User: My target is a stress-response A/B barrel domain-containing protein, and my binder is a nanobody.

Target: MIRHIVFFTVPEENRDAVRKGLSGLTAIPHALKLEIGENVKKDQWGNSVDFIVYGEFENEAALAAYKADPAYDLSTRTVKPLRETRVAADFNSDTAVKAPIR

Starting design: QVQLVESGGALVQPGGSLRLSCAASGFTFSTASLRWYRQAPGKEREWVAAIYRGLDATTYEDSVKGRFTISRDDARNTVYLQMNSLKPEDTAVYYCAATLAYVTGRTIISLRKEHWGQGTQVTVSS

This is the structural model for those sequences.
């Protein structure tokens, strides 16, 4: 399973427009789960991120299909001129070190 | 129970028009993004048009742009596909599909679950 994580920083005047643009990603059917969240910003010193896209994908092919979807292109074209930075990471949860949590 | 029921498929001549309808039930229609797909005989199902919950926007596959229009009527829980200037290559079974999302606070969550209708046959032939 692939965990897809994207962080955005966004000038305050553009946050409503970016929120709307990112929400369109929820129309894409290839993710097992997709969440568009806002950073709660409890750690002010290291925590400048405004929006988080979190996705779970069965495999790399599903992630590729998600990125090839027309809603992804529309969201990207809407968000890119309005955001400051975008940082993304993908990892395979099958090879991740996991703790048992109860 | 989620249900999507397509109707309006018919036999038409090239250049003709049809309007497809998809009646939805069993979910909150306003939270859904809706798509039309089609499948020609011996071909894989392909995306045709979409109308998005979050973007107030529509998108179209290149071969149908300018000819097809997707719309929704949230009061009637129905999505439509207006098909103009029909061509023989538009011959296919047309499917309606829905992707649901919900909002919790400032988080929008989609659980990947695309619900499908049974399809309606469109045949464009002289």

How does this design sit on the target?

Reply: All structures and binding effects here are computed predictions, not measurements. Numbering is sequential along each chain, not an antibody scheme.

The binder's CDR3 runs along a target strand, with Ile108 and Ser110 making backbone hydrogen bonds to target Ile36 and Leu34. In CDR2, Tyr52 and Leu55 lie across two target helices. Binder Arg35, Asp56 and Arg106 form salt bridges with target Asp69, Lys20 and Glu38, respectively. Each trial changes the best binder so far, called the parent.

User: The first trial combines T59S, T99V and T107L. Thr99 rests on target Ala27, while Thr59 and Thr107 only graze the target. Would these changes disrupt binding?

Reply: Yes, predicted binding suffers, so the parent stays. The variant has no reliable pose, leaving the responsible change unclear.

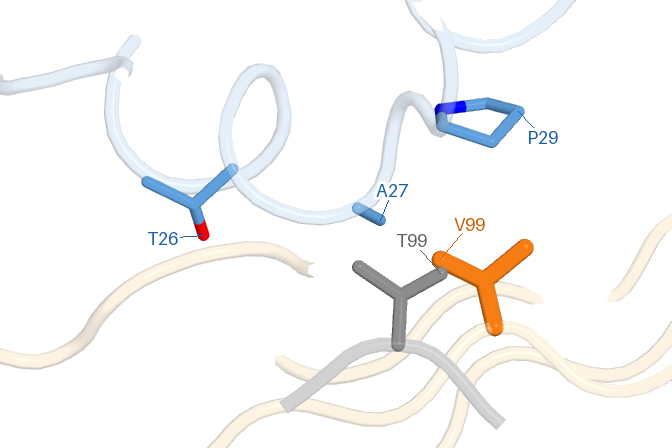
T99V near target Thr26, Ala27 and Pro29, with the old side chain gray, the new one orange and target residues blue. The close-ups each come from a single predicted structure, whose polar contacts are dashed; the description keeps to bonds found in a majority of the models.

User: Gly54 skims target Lys20, Ser23 and Gly24, and Glu114 lies against target Pro29. With G54I and E114Q, should we expect improvement?

Reply: Yes, a large improvement is expected, and this becomes the parent. Ile54 packs against target Ser23 and Gly24, while Gln114 keeps the proline contact. Isoleucine plausibly covers helix surface that glycine leaves bare, though neither change is tested alone.

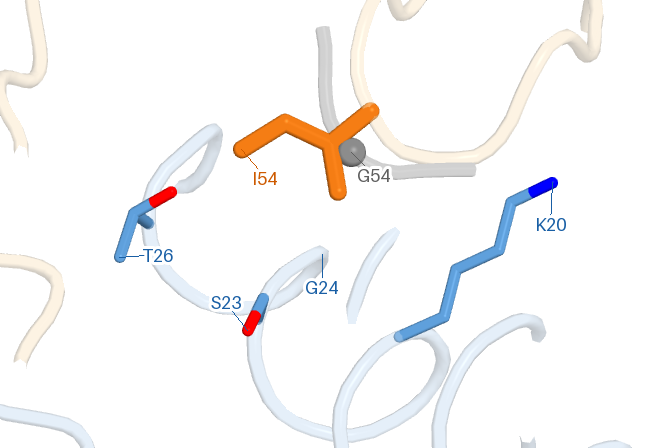
G54I beside target Lys20, Ser23, Gly24 and Thr26.

User: Leu111 has no consistent target contact in this parent. Is L111D a neutral change?

Reply: Yes, it is predicted to be neutral and is not kept. Asp111 only brushes target His30 and Leu32, suggesting that this side chain contributes little.

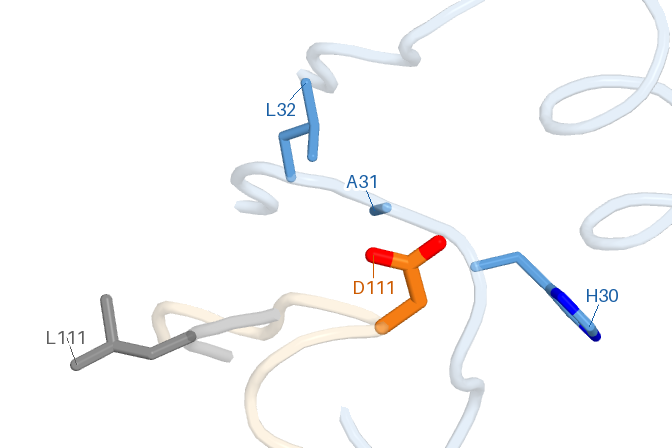
L111D near target His30, Ala31 and Leu32, with the old binder overlaid on the new pose.

User: Asp56 pairs with target Lys20, and Ile108 touches target Ser23 and Thr26 besides making its backbone bond. Is the D56N, I108P variant stronger or weaker than the parent?

Reply: Much weaker, by prediction, with no dependable pose. Proline lacks an amide hydrogen and may break the strand pairing, while asparagine gives up the salt bridge's charge.

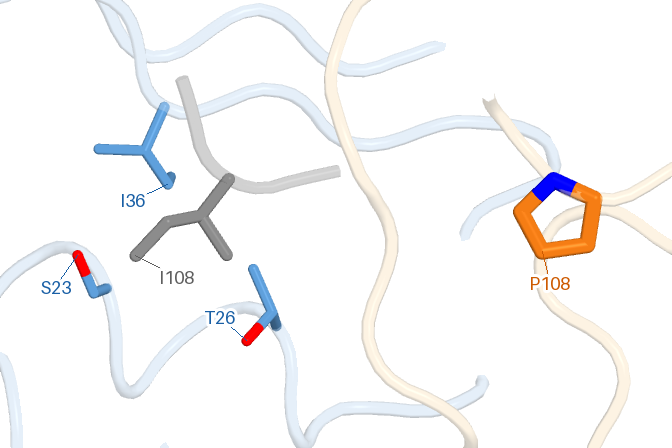
I108P overlaid on the parent's pose, near target Ser23, Thr26 and Ile36.

User: Ser33 touches target Ala27. Arg35 bonds to that alanine's backbone and also meets target Pro29 and Asp69. Would S33E with R35D disrupt binding?

Reply: Yes, predicted binding is severely disrupted, and no trustworthy pose emerges. Two new acidic groups in CDR1 probably turn attraction to target Asp69 into repulsion.

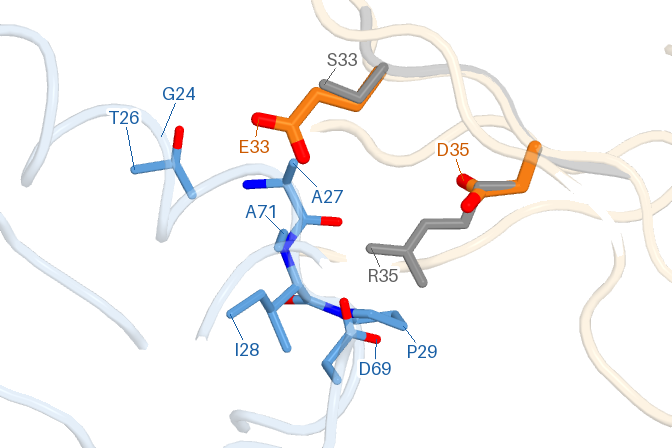
R35D and S33E overlaid on the parent's pose, near target Ala27, Pro29 and Asp69.

User: Arg112 lightly touches target Ala31 and Leu32. Should R112L improve the binder?

Reply: No, expect no meaningful change, so the parent stays. Leucine grazes the same residues, suggesting that the positive charge is dispensable here.

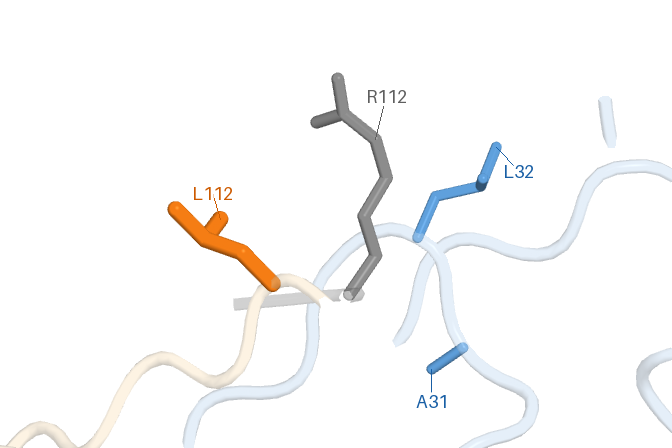
R112L beside target Ala31 and Leu32.

User: D56Y replaces the partner of target Lys20, and S110T alters the serine that meets target Thr26 and Leu34. Is the pair neutral?

Reply: No, it is predicted to be highly detrimental, and the binder cannot be placed reliably. Losing the salt bridge could be responsible, as could a branched side chain crowding the strand.

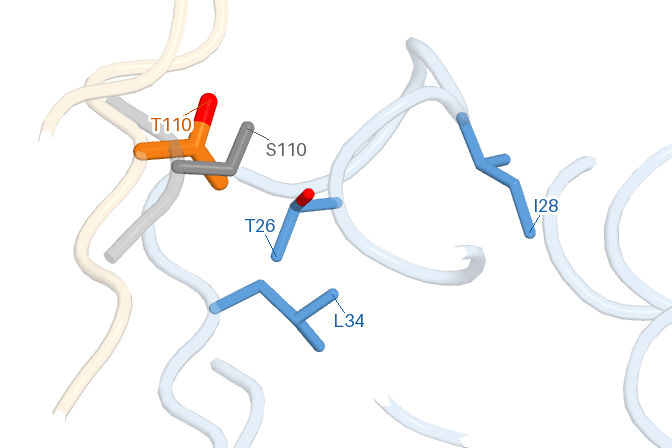
S110T among target Thr26, Ile28 and Leu34.

User: Tyr52 covers target Ala27, Ala71 and Leu74, and Leu55 meets target Gly24 and Leu74. Is the Y52E, L55V variant stronger or weaker?

Reply: Far weaker in the prediction, without a credible pose. This largely nonpolar patch probably suits glutamate poorly, and valine has less reach than leucine.

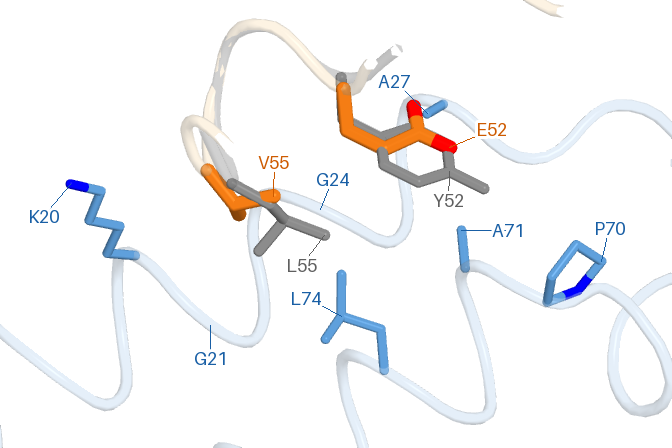
L55V and Y52E facing target Gly24, Ala27, Ala71 and Leu74.

User: Arg35 engages target Ala27, Pro29 and Asp69, while Ile54 covers target Ser23 and Gly24. Would R35M with I54D disrupt binding?

Reply: Yes, computed binding falls sharply, and the pose is uncertain. Methionine cannot reproduce arginine's polar bonds, and aspartate may be costly to bury against the helix.

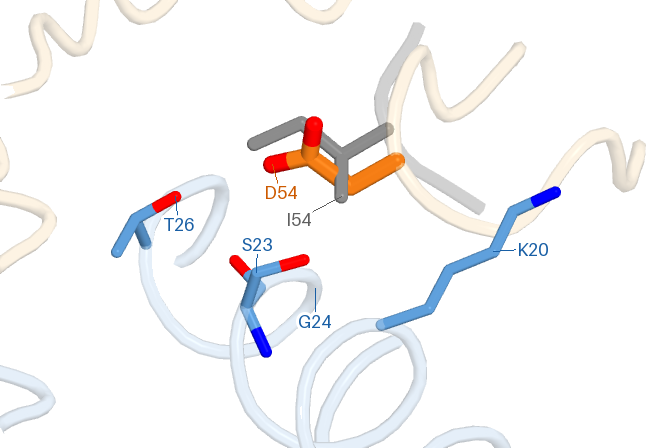
I54D beside target Lys20, Ser23, Gly24 and Thr26.

User: Ser33 sits against target Ala27, and Ser110 against target Thr26. If we introduce S33T and S110R, should we expect improvement?

Reply: No, expect a steep decline. Either serine may occupy a tight space, but there is no reliable pose to confirm crowding.

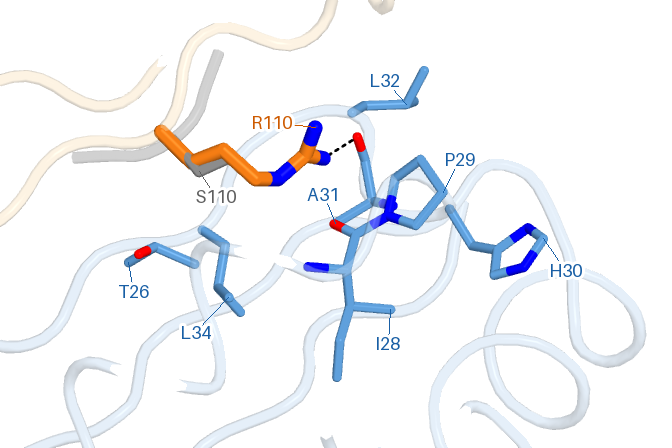
S110R near target Thr26, Ile28, Leu32 and Leu34.

User: Leu55 contacts target Gly24 and Leu74, and Thr107 skims target Glu35, Ile36 and Gly37. Is L55H with T107D neutral?

Reply: No, it is predicted to be very harmful, leaving no settled pose. Histidine may fit the nonpolar patch badly, and aspartate could repel target Glu35.

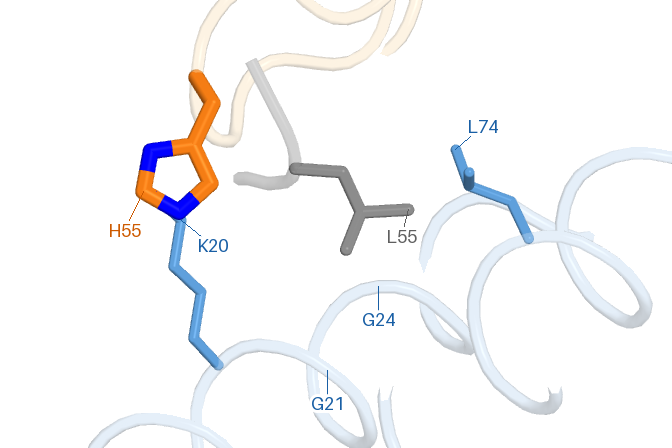
L55H overlaid on the parent's pose, near target Lys20, Gly21, Gly24 and Leu74.

User: Ser33 contacts target Ala27, while Arg112 grazes target Ala31 and Leu32. Is the S33V, R112F variant stronger or weaker?

Reply: It is modelled as much weaker, with no convincing placement. Since binder position 112 tolerates leucine, suspicion falls on Val33, although the bulky phenylalanine cannot be excluded.

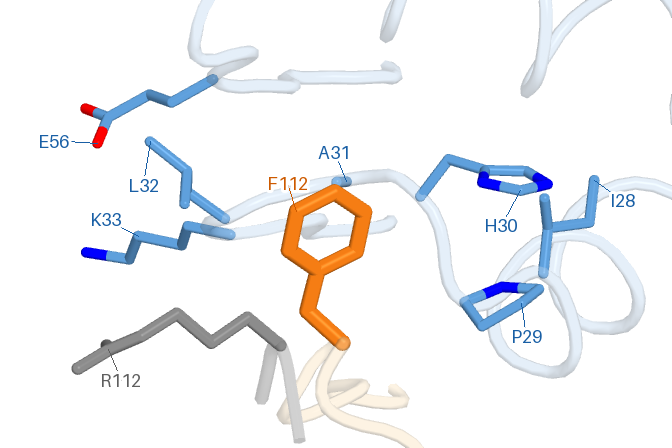
R112F overlaid on the parent's pose, near target Ala31, Leu32 and Lys33.

User: Lys113 makes no lasting contact with the target. Would K113Y disrupt binding?

Reply: No, predicted binding looks undisturbed. Tyrosine finds no regular partner either, which likely explains the indifference. The parent still carries only G54I and E114Q.

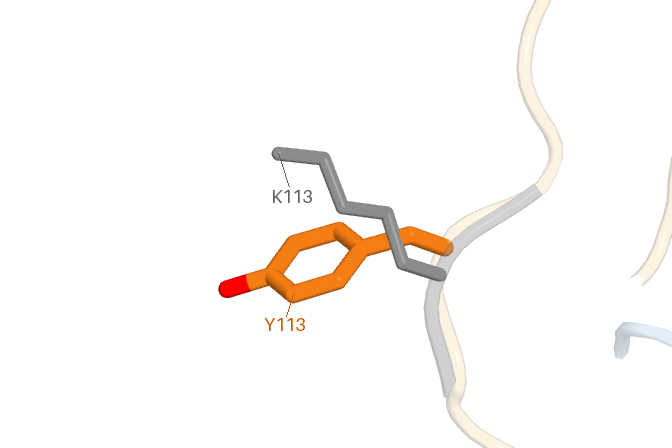
K113Y, with no target residue close enough to draw.

User: Ile109 lies against target Glu35. Should we expect I109S to improve the binder?

Reply: Yes, improvement is expected, and this becomes the parent. Ser109 keeps that contact, and binder Arg112 gains a backbone hydrogen bond with target Leu32. The loop may be settling into a longer strand pairing.

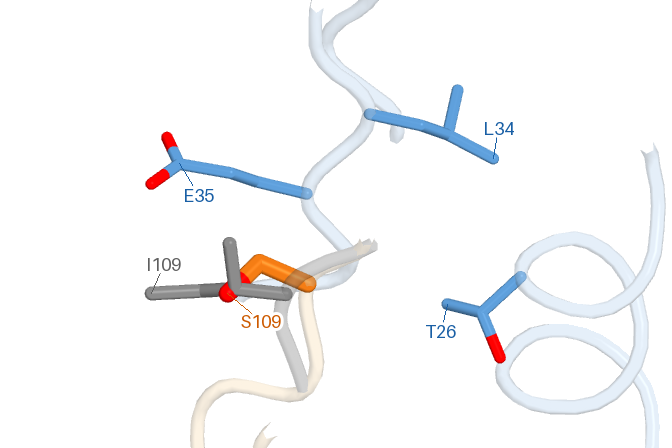
I109S near target Thr26, Leu34 and Glu35.

User: Ser110 now touches target Thr26 and bonds to the backbones of both that residue and target Leu34. Is S110N neutral?

Reply: Yes, it is computed as neutral, so serine stays. Asn110 preserves those contacts and adds a hydrogen bond to the backbone of target Ile28. The contacts do not explain why this brings no gain.

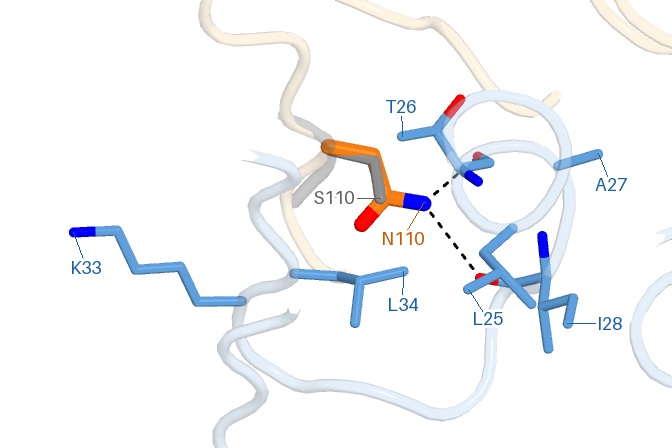
S110N among target Thr26, Ile28 and Leu34.

User: Tyr52 spans target Ala27, Ala71 and Leu74, with Leu55 on target Gly24 and Leu74. Is the Y52F, L55D variant stronger or weaker?

Reply: Far weaker, as predicted. Phe52 retains tyrosine's contacts, but Asp55 leaves its patch for target Lys20, and binder Ile54 trades target Gly24 for that lysine too. Lost leucine packing is the likelier cause, though it is not isolated.

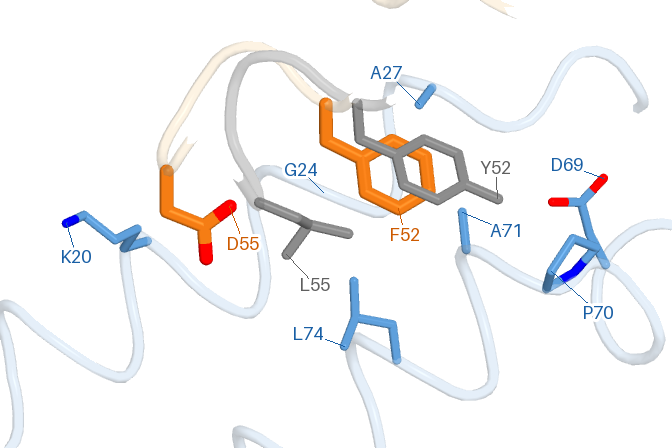
Y52F and L55D near target Lys20, Gly24, Ala27, Ala71 and Leu74.

User: Thr99 touches target Ala27, and Ser109 target Glu35. Arg112 packs and bonds with target Leu32 and forms a salt bridge with target Glu58. Would T99M, S109Y and R112G disrupt binding?

Reply: No, they enhance predicted binding, and all are carried forward. Met99 reaches target Pro29 as well as Ala27, Tyr109 stays against target Glu35, and Gly112 retains just the backbone bond. Methionine's longer reach may outweigh the lost salt bridge, but the credit belongs to the set.

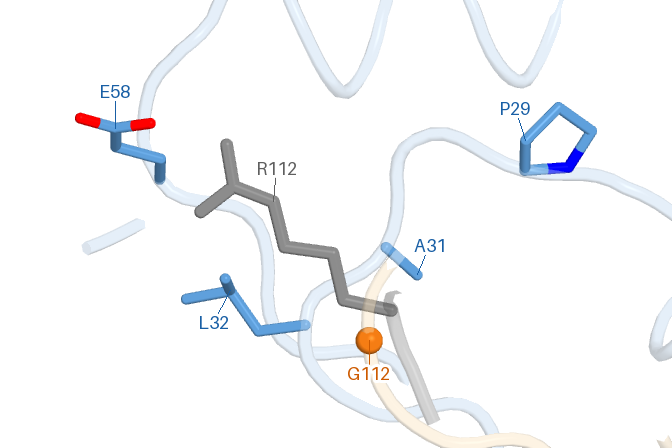
R112G near target Pro29, Ala31, Leu32 and Glu58.

User: Tyr52 still covers target Ala27, Ala71 and Leu74, Ile54 meets target Lys20, Ser23 and Gly24, and Ser110 touches target Thr26. Should Y52M, I54E and S110L improve the binder?

Reply: No, expect a large decline, so the parent stays. Met52 loses target Ala27, Glu54 holds only target Ser23, and Leu110 keeps its backbone bond but leaves target Thr26. Binder Arg35 also loses target Pro29. Thinner packing around the helix probably explains the drop.

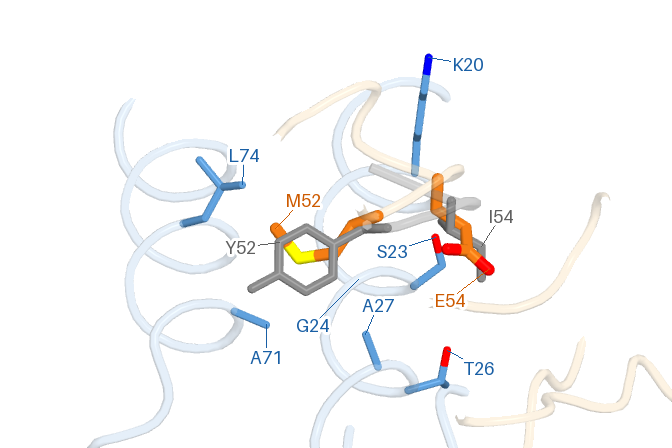
Y52M and I54E near target Ser23, Gly24, Ala27, Ala71 and Leu74.

User: Which design ranks highest overall?

Reply: The one carrying G54I, T99M, I109Y, R112G and E114Q. Its predicted binding is far better than the start's, and its modelled interface is moderately confident.

Final design: QVQLVESGGALVQPGGSLRLSCAASGFTFSTASLRWYRQAPGKEREWVAAIYRILDATTYEDSVKGRFTISRDDARNTVYLQMNSLKPEDTAVYYCAAMLAYVTGRTIYSLGKQHWGQGTQVTVSS

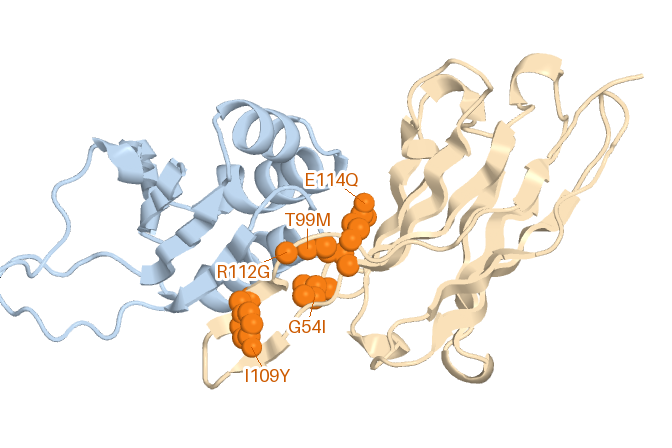
The final complex, with the target pale blue, the binder pale orange and side chains that differ from the start as orange spheres.

User: What does this target want from a binder?

Reply: The predictions favor nonpolar cover over the target's helices, supplied by an aromatic ring at binder position 52, Ile54, Leu55 and probably Met99. They also favor keeping binder Arg35 and Asp56 opposite target Asp69 and Lys20, with a small serine at binder position 33.

Along the target's strand, they favor backbone pairing through binder positions 108, 110 and 112. Isoleucine suits 108, and serine or asparagine suits 110. Serine beats isoleucine at 109, where tyrosine also appears in the best design, while 111 to 113 tolerate varied side chains.

They disfavor variants with acidic residues at binder positions 33, 35, 52, 54 or 55, proline at 108, or threonine, arginine or leucine at 110. Those losses all come from combined changes, so each individual warning remains an inference.